Minibinder replacements against a DUF3168 domain-containing protein

The binder covered a patch of beta strands and adjoining loops on a DUF3168 domain-containing protein from Streptomycetaceae. The strands presented aromatic and aliphatic side chains among several charged ones, with an arginine-bearing loop and the acidic end of the chain close by. The binder was a three-helix protein of 63 residues. All structures and binding effects described here were computed, not measured.

Target sequence: MRRDPLVFLISYLRSRLKFPPGTVTGDLVGREPGDVTVYLEHSGGFRTVRHRADRADIEYSVLHPDREKAASLAYQVRALLLEELPGTVVDGALVLDVVDVNSPKYLPDDVSREHCYGGEAAVFYIEE

Starting binder sequence: SREKRRVRAALREVLRAAGASPRVAEAALDFVDMAPERFLDANGEPDIPRLERMVALIDNHLS

Backbone model:
């Protein structure tokens, strides 16, 4: 079975963002309200029969106690995915292209009342 | 779709001209099959330079 694409995408974003490593994560276990977080989720994808290149649809959610900073960071993540990632090799995966599925949208959490901006991108890549 | 078939045909010519290995050809065809619209120019014709760059990128990675 192929590696979860989140593994190399989290590594990529951790290397480019100036935050503690745990800020970019695929797992919210142990997170507390107010923690600055860039949360990635594998929301879908497409696997061809030939299995040489794949598409992974990735949701990203930015949580921050300051709404303006949440928005800014969400658009920074978007730029890193759409503009800087294509054509690079990350942890052995060649990223062929990234397309915008949904630009960042404000998604406040009714319970915690944290600021969240969420978006979605489709990543096309080759492992080998 | 007609656009997908045209892009695939153009890709096959690019692969042939480049002498691409079967692994390179399969990866390139996979990508085109998933997103043929990414390889159309402003006139809706196959974007040959973009196909060539993609094939070269894949070839360099897999070599």

Each variant was built on and compared with the best design so far, called the reference, which was initially the starting binder.

D30W+R38M+R50N replaced three charged binder residues. D30 had hydrogen-bonded to target T48 and the backbone of R52 and A53, and formed a salt bridge with target R50. Binder R38 and R50 had both paired with target D97, and R38 also touched V99. Predicted affinity was far lower. The variant could not be placed reliably on the target, but losing those charge pairs and hydrogen bonds together was a plausible cause.

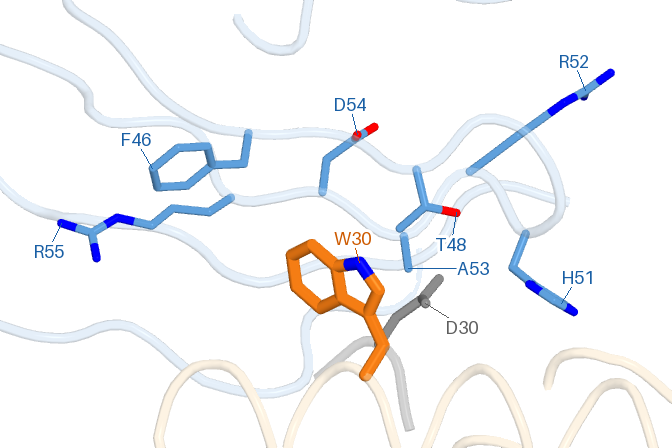
D30W is shown near target T48, R52 and A53, with the old side chain gray, the new one orange and target residues blue. Dashes in these pictures mark polar contacts in a single prediction; a bond that most other predictions lack is treated as absent in the text.

H61F changed a histidine in the binder's third helix that had touched target V89, L94 and E128 and hydrogen-bonded to the E128 backbone. It was predicted to boost binding greatly and became the reference. F61 kept those neighbours and added target G92, A93, I126 and E127. A nonpolar ring probably suited this largely hydrophobic patch well enough to outweigh losing both the hydrogen bond and a salt bridge between binder E26 and target R52.

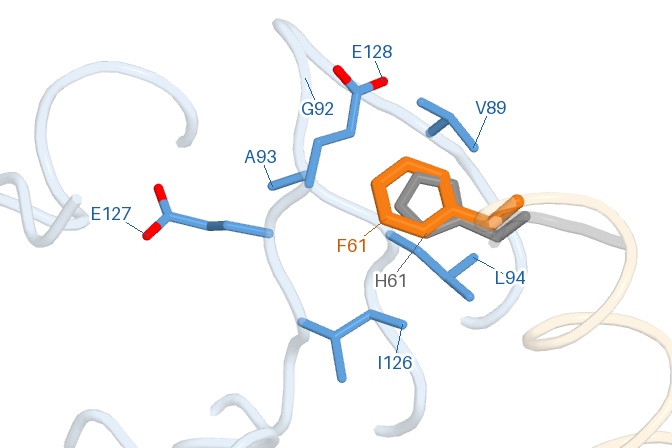
H61F is shown among target V89, G92, A93, L94, I126, E127 and E128.

M34E+R50H+I58F altered the second and third helices. M34 had lain against target F46, A53, D54, R55 and F124, binder R50 had paired with target D97, and I58 had touched target L96 and I126. The combination was predicted to diminish binding sharply, and no dependable bound arrangement emerged. Burying a carboxylate beside two aromatic rings and target D54 may have been costly, although the other replacements could have contributed.

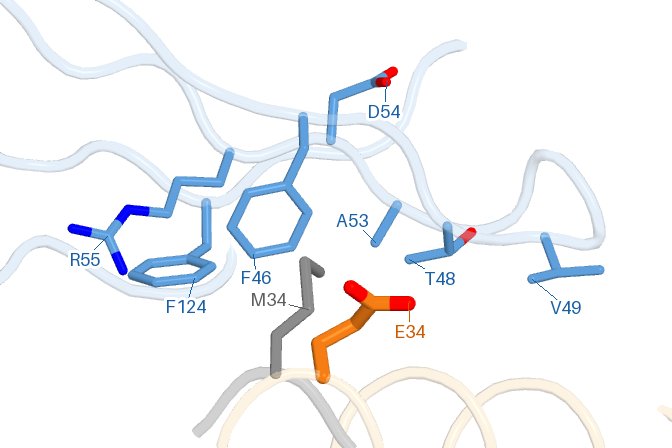
M34E is shown with target F46, A53, D54, R55 and F124.

M34K+I58F again replaced the methionine beside target F46 and F124 and the isoleucine beside target L96 and I126. Predicted affinity was much lower, and the binder's placement was again uncertain. Lysine is long and flexible like methionine, but its charge is expensive to remove from water. Since both charged replacements came with I58F, crowding by that larger ring was another possible explanation.

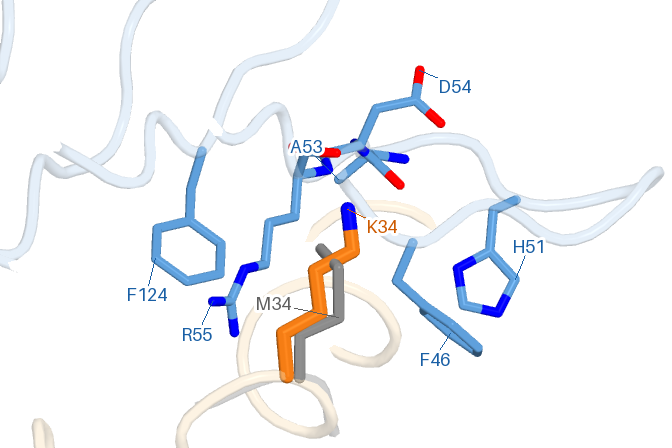
M34K is overlaid on the earlier design's pose, near target F46, D54, R55 and F124.

E26Q+M34Q put two amides in the second helix. E26 had only grazed target R50 and R52, whereas M34 had spanned target F46, F124 and A53 through R55. This variant had lower predicted affinity. Q26 rested against target R52. Q34 retained target F124 and hydrogen-bonded to the A53 backbone, but lost F46, D54 and R55. The hydrogen bond probably did not repay the loss of methionine's broad nonpolar contact, though the two replacements were not separated.

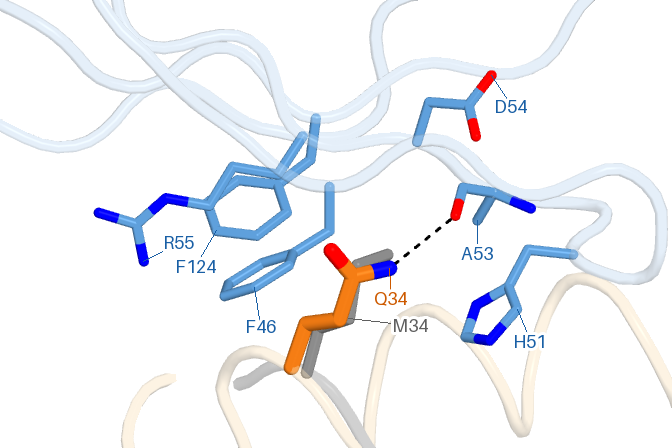
M34Q is shown beside target F46, A53, D54, R55 and F124.

D30Y+F31W+L57W enlarged three binder side chains. D30 had sat against the target's H51 to A53 loop and bonded to its backbone, F31 had touched target L96, D97 and F124, and L57 had brushed target G87 and L94. Predicted affinity dropped steeply. Y30 met target T48, R52 and A53 without the backbone bonds, W31 kept the same neighbours, and W57 lay on target P86, G87 and L94. Binder M34 lost contact with target A53 and D54, suggesting that the added bulk disturbed the seating of the second helix.

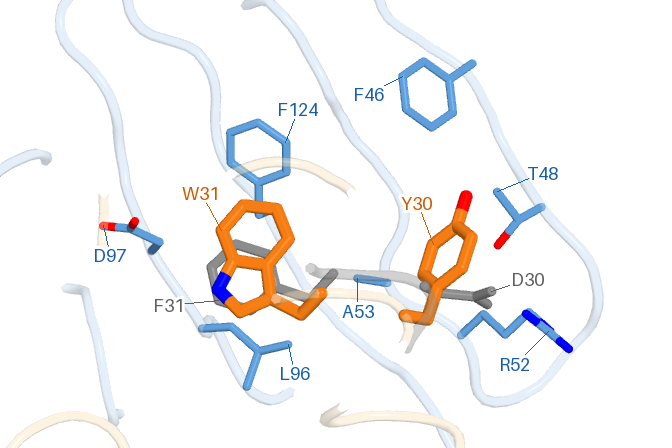
D30Y and F31W are shown with target T48, R52, A53, L96, D97 and F124.

K4L+L62Y changed both ends of the binder. K4 had made no lasting target contact, and L62 had touched target I126. The pair was predicted to boost binding and was carried forward. L4 stayed off the interface and Y62 stayed on I126, while target R52 gained a contact with binder R23 and recovered its salt bridge with binder E26. Tyrosine may have covered I126 better or shifted the binder a little, but neither replacement could be credited alone.

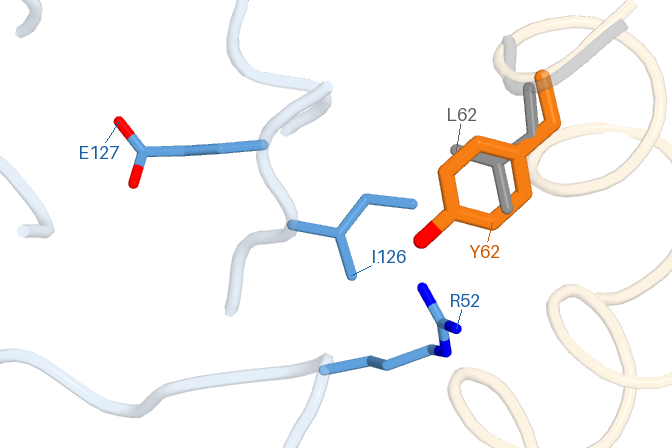
L62Y is shown with target R52, I126 and E127.

L57F replaced a third-helix leucine that, in the new reference, rested on target G87. It was predicted to diminish binding greatly. F57 also rested on G87, so the contacts did not explain the result. A rigid ring may have been harder to accommodate against the backbone there.

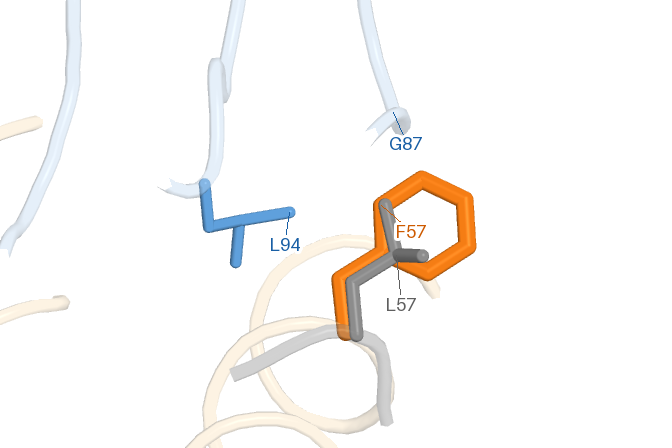
L57F is shown next to target G87 and L94.

E13R+A42E+E52Q changed charges in the binder's first helix, a loop and the third helix, at positions with no steady target contact. Predicted affinity was essentially unchanged, and the reference was kept. Binder M34 picked up a contact with target F46, but none of the new side chains engaged the target, probably explaining the lack of effect.

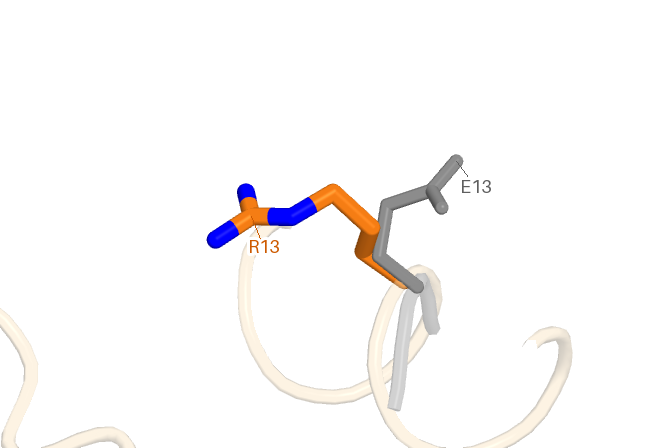
E13R is shown with no target residue near enough to draw.

E13R was then made alone, at the same first-helix position away from the target. Predicted binding held level, and the replacement was not retained. R13 found no target partner, suggesting that the sign of this charge mattered little.

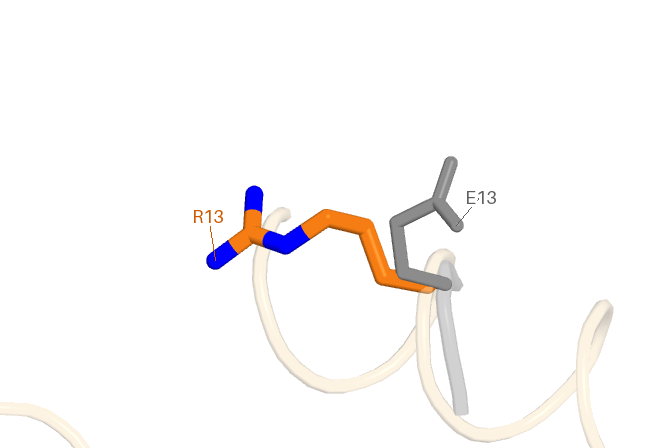
E13R is shown in close-up, with the target out of drawing range.

P22E replaced a proline near the start of the binder's second helix that had no persistent contact with the target. Predicted affinity stayed about the same, as did the reference. E22 did not engage the target either, so its charge apparently added nothing to the interface.

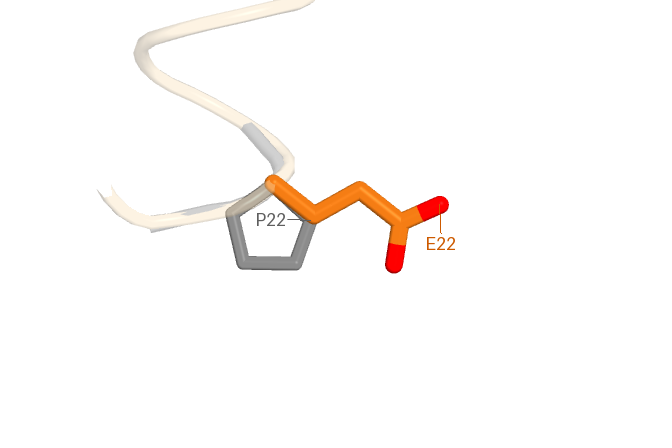
P22E is shown without target residues, as none lay close enough.

P22E+D59S combined that replacement with one in the third helix, where D59 likewise lacked a regular target partner. The pair was predicted to leave binding much as it was and was set aside. Neither new residue made a lasting contact, consistent with both positions lying outside the binding face.

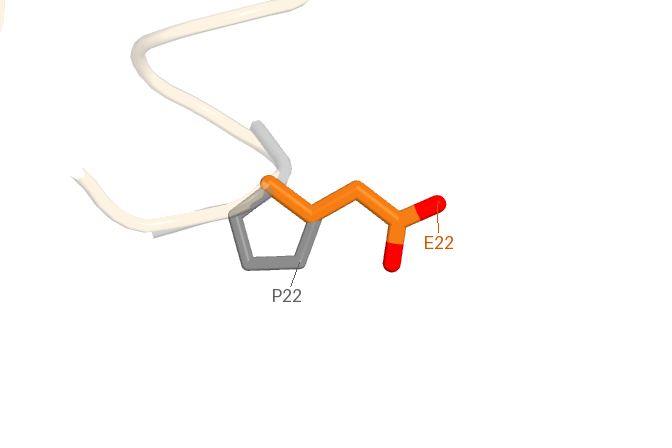
P22E is shown in the double variant, with no target residue nearby.

A9P replaced a first-helix alanine that had no stable contact with the target. No appreciable change in affinity was predicted, and the reference stood. P9 remained off the interface. Binder D30 gained a hydrogen bond to target T48 and binder M34 reached target F46, while binder R23 lost target R52. Proline usually disrupts helices, so this tolerance was weak evidence that the fold would be unharmed.

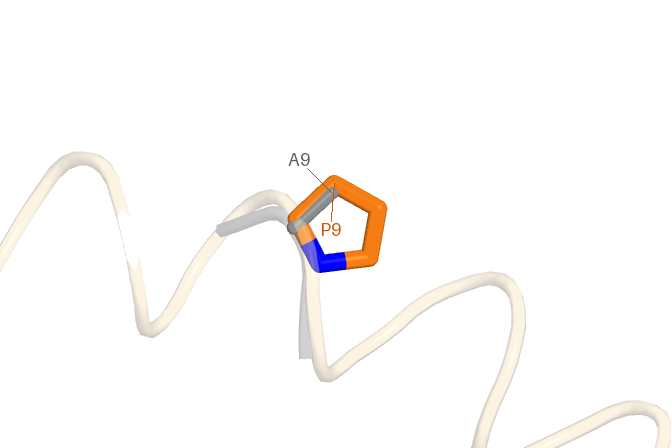
A9P is shown with no target residue within drawing distance.

F31R+F61H+Y62F changed three aromatic binder residues. F31 had touched target L96, D97 and F124, F61 had covered the patch around target V89, L94 and I126, and Y62 had touched I126. Predicted affinity was far lower. R31 kept L96 and F124 and formed a salt bridge with target D97, but binder R50 lost its own bridge to D97. H61 touched only target L94, and F62 met target I126 and E128. The shrunken contact at 61 probably mattered, given the earlier H61F result, while the arginine seemed merely to exchange one charge pair for another.

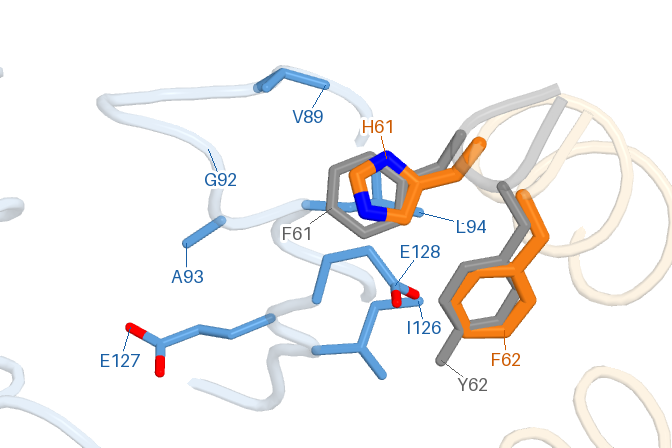
F61H and Y62F are shown with target V89, L94, I126 and E128.

D30Y on its own replaced the aspartate that touched target H51 and A53 and hydrogen-bonded to the backbone of R52 and A53. It was predicted to diminish binding severely. Y30 touched and hydrogen-bonded to target R52, but the paired backbone bonds disappeared, along with binder R23's contact with R52. A short carboxylate can accept bonds from neighbouring backbone amides, an arrangement that tyrosine probably could not reproduce.

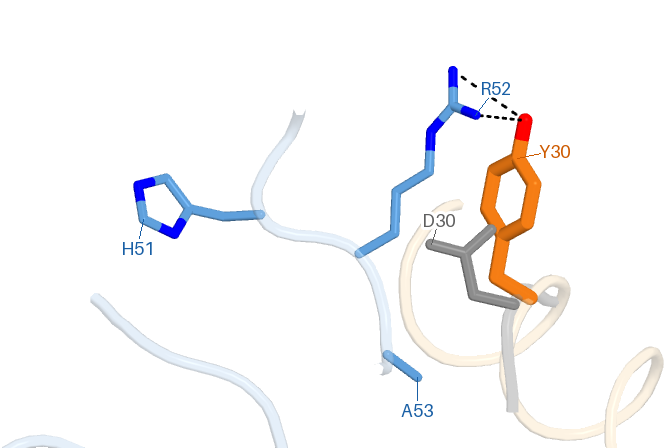
D30Y is shown against target H51, R52 and A53.

F39L+A42E+L57Q replaced two binder loop residues without steady target contacts, plus the leucine on target G87. Predicted affinity was higher, and all three entered the reference. L39 and E42 stayed clear of the target, and Q57 only skimmed target G87 and L94, so no new contact accounted for the gain. A flexible polar residue may have suited this rim position better than leucine or the rings tried earlier, but the loop replacements could also have helped.

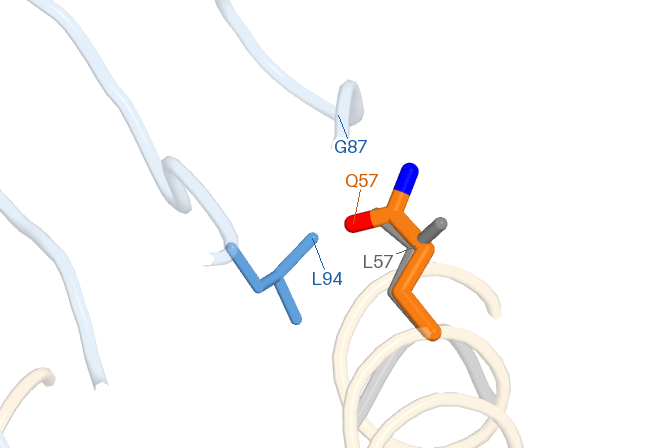
L57Q is shown beside target G87 and L94.

L29R+F31A+R50A changed binder L29, which had no steady target partner, F31, which lay on target L96, D97 and F124, and binder R50, by now only in glancing contact with L96 and D97. A large fall in affinity was predicted. R29 and A50 made no lasting contacts, and A31 scarcely reached target A53 and L96. Binder R38 settled against target D97 and F124, while binder R23 came near the like charge of target R52. Removing the phenyl ring probably left a hydrophobic gap, although F31A was not tested alone.

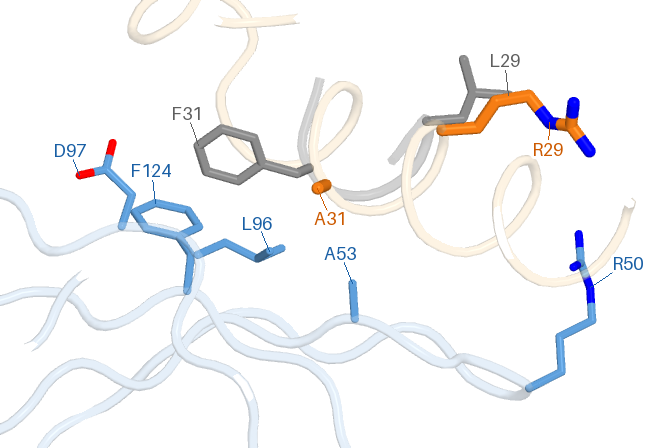
F31A and L29R are shown with target R50, A53, L96, D97 and F124.

The best design overall carried K4L+F39L+A42E+L57Q+H61F+L62Y. Its predicted affinity was far higher than that of the starting binder, and its interface was modelled with confidence.

Final binder sequence: SRELRRVRAALREVLRAAGASPRVAEAALDFVDMAPERLLDENGEPDIPRLERMVAQIDNFYS

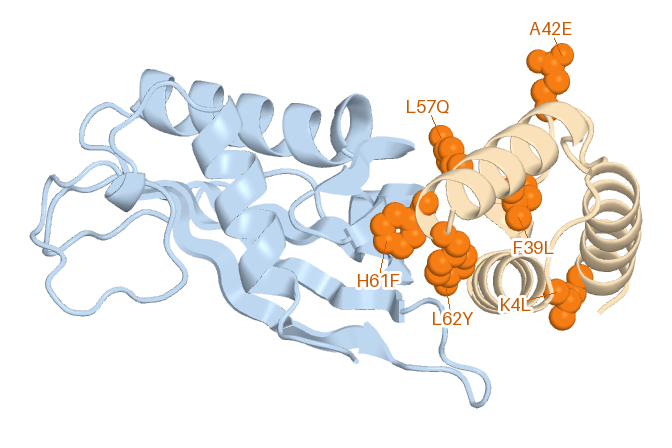
The final complex is shown with the target pale blue, the binder pale orange and side chains that differ from the start as orange spheres.

The predictions favored a hydrophobic binding face bordered by well-placed polar groups. The clearest preferences, each supported by a single replacement, were phenylalanine at binder position 61, against target V89, L94 and I126, and aspartate at 30, bonded to the backbone of target R52 and A53. Combined replacements supported keeping phenylalanine at 31 over target L96 and F124, methionine at 34 beside target F46 and F124, and isoleucine at 58 against target L96 and I126. Binder A27 and Y62 also covered I126, and salt bridges joined binder E26 to target R52 and binder R38 to target D97.

The predictions disfavored aromatic side chains at 30 and 57, with glutamine at 57 belonging to a favorable combination. They also disfavored variants that put charged or polar residues at 34, enlarged 58, or replaced the phenylalanine at 31. Replacements confined to positions away from the target made little predicted difference.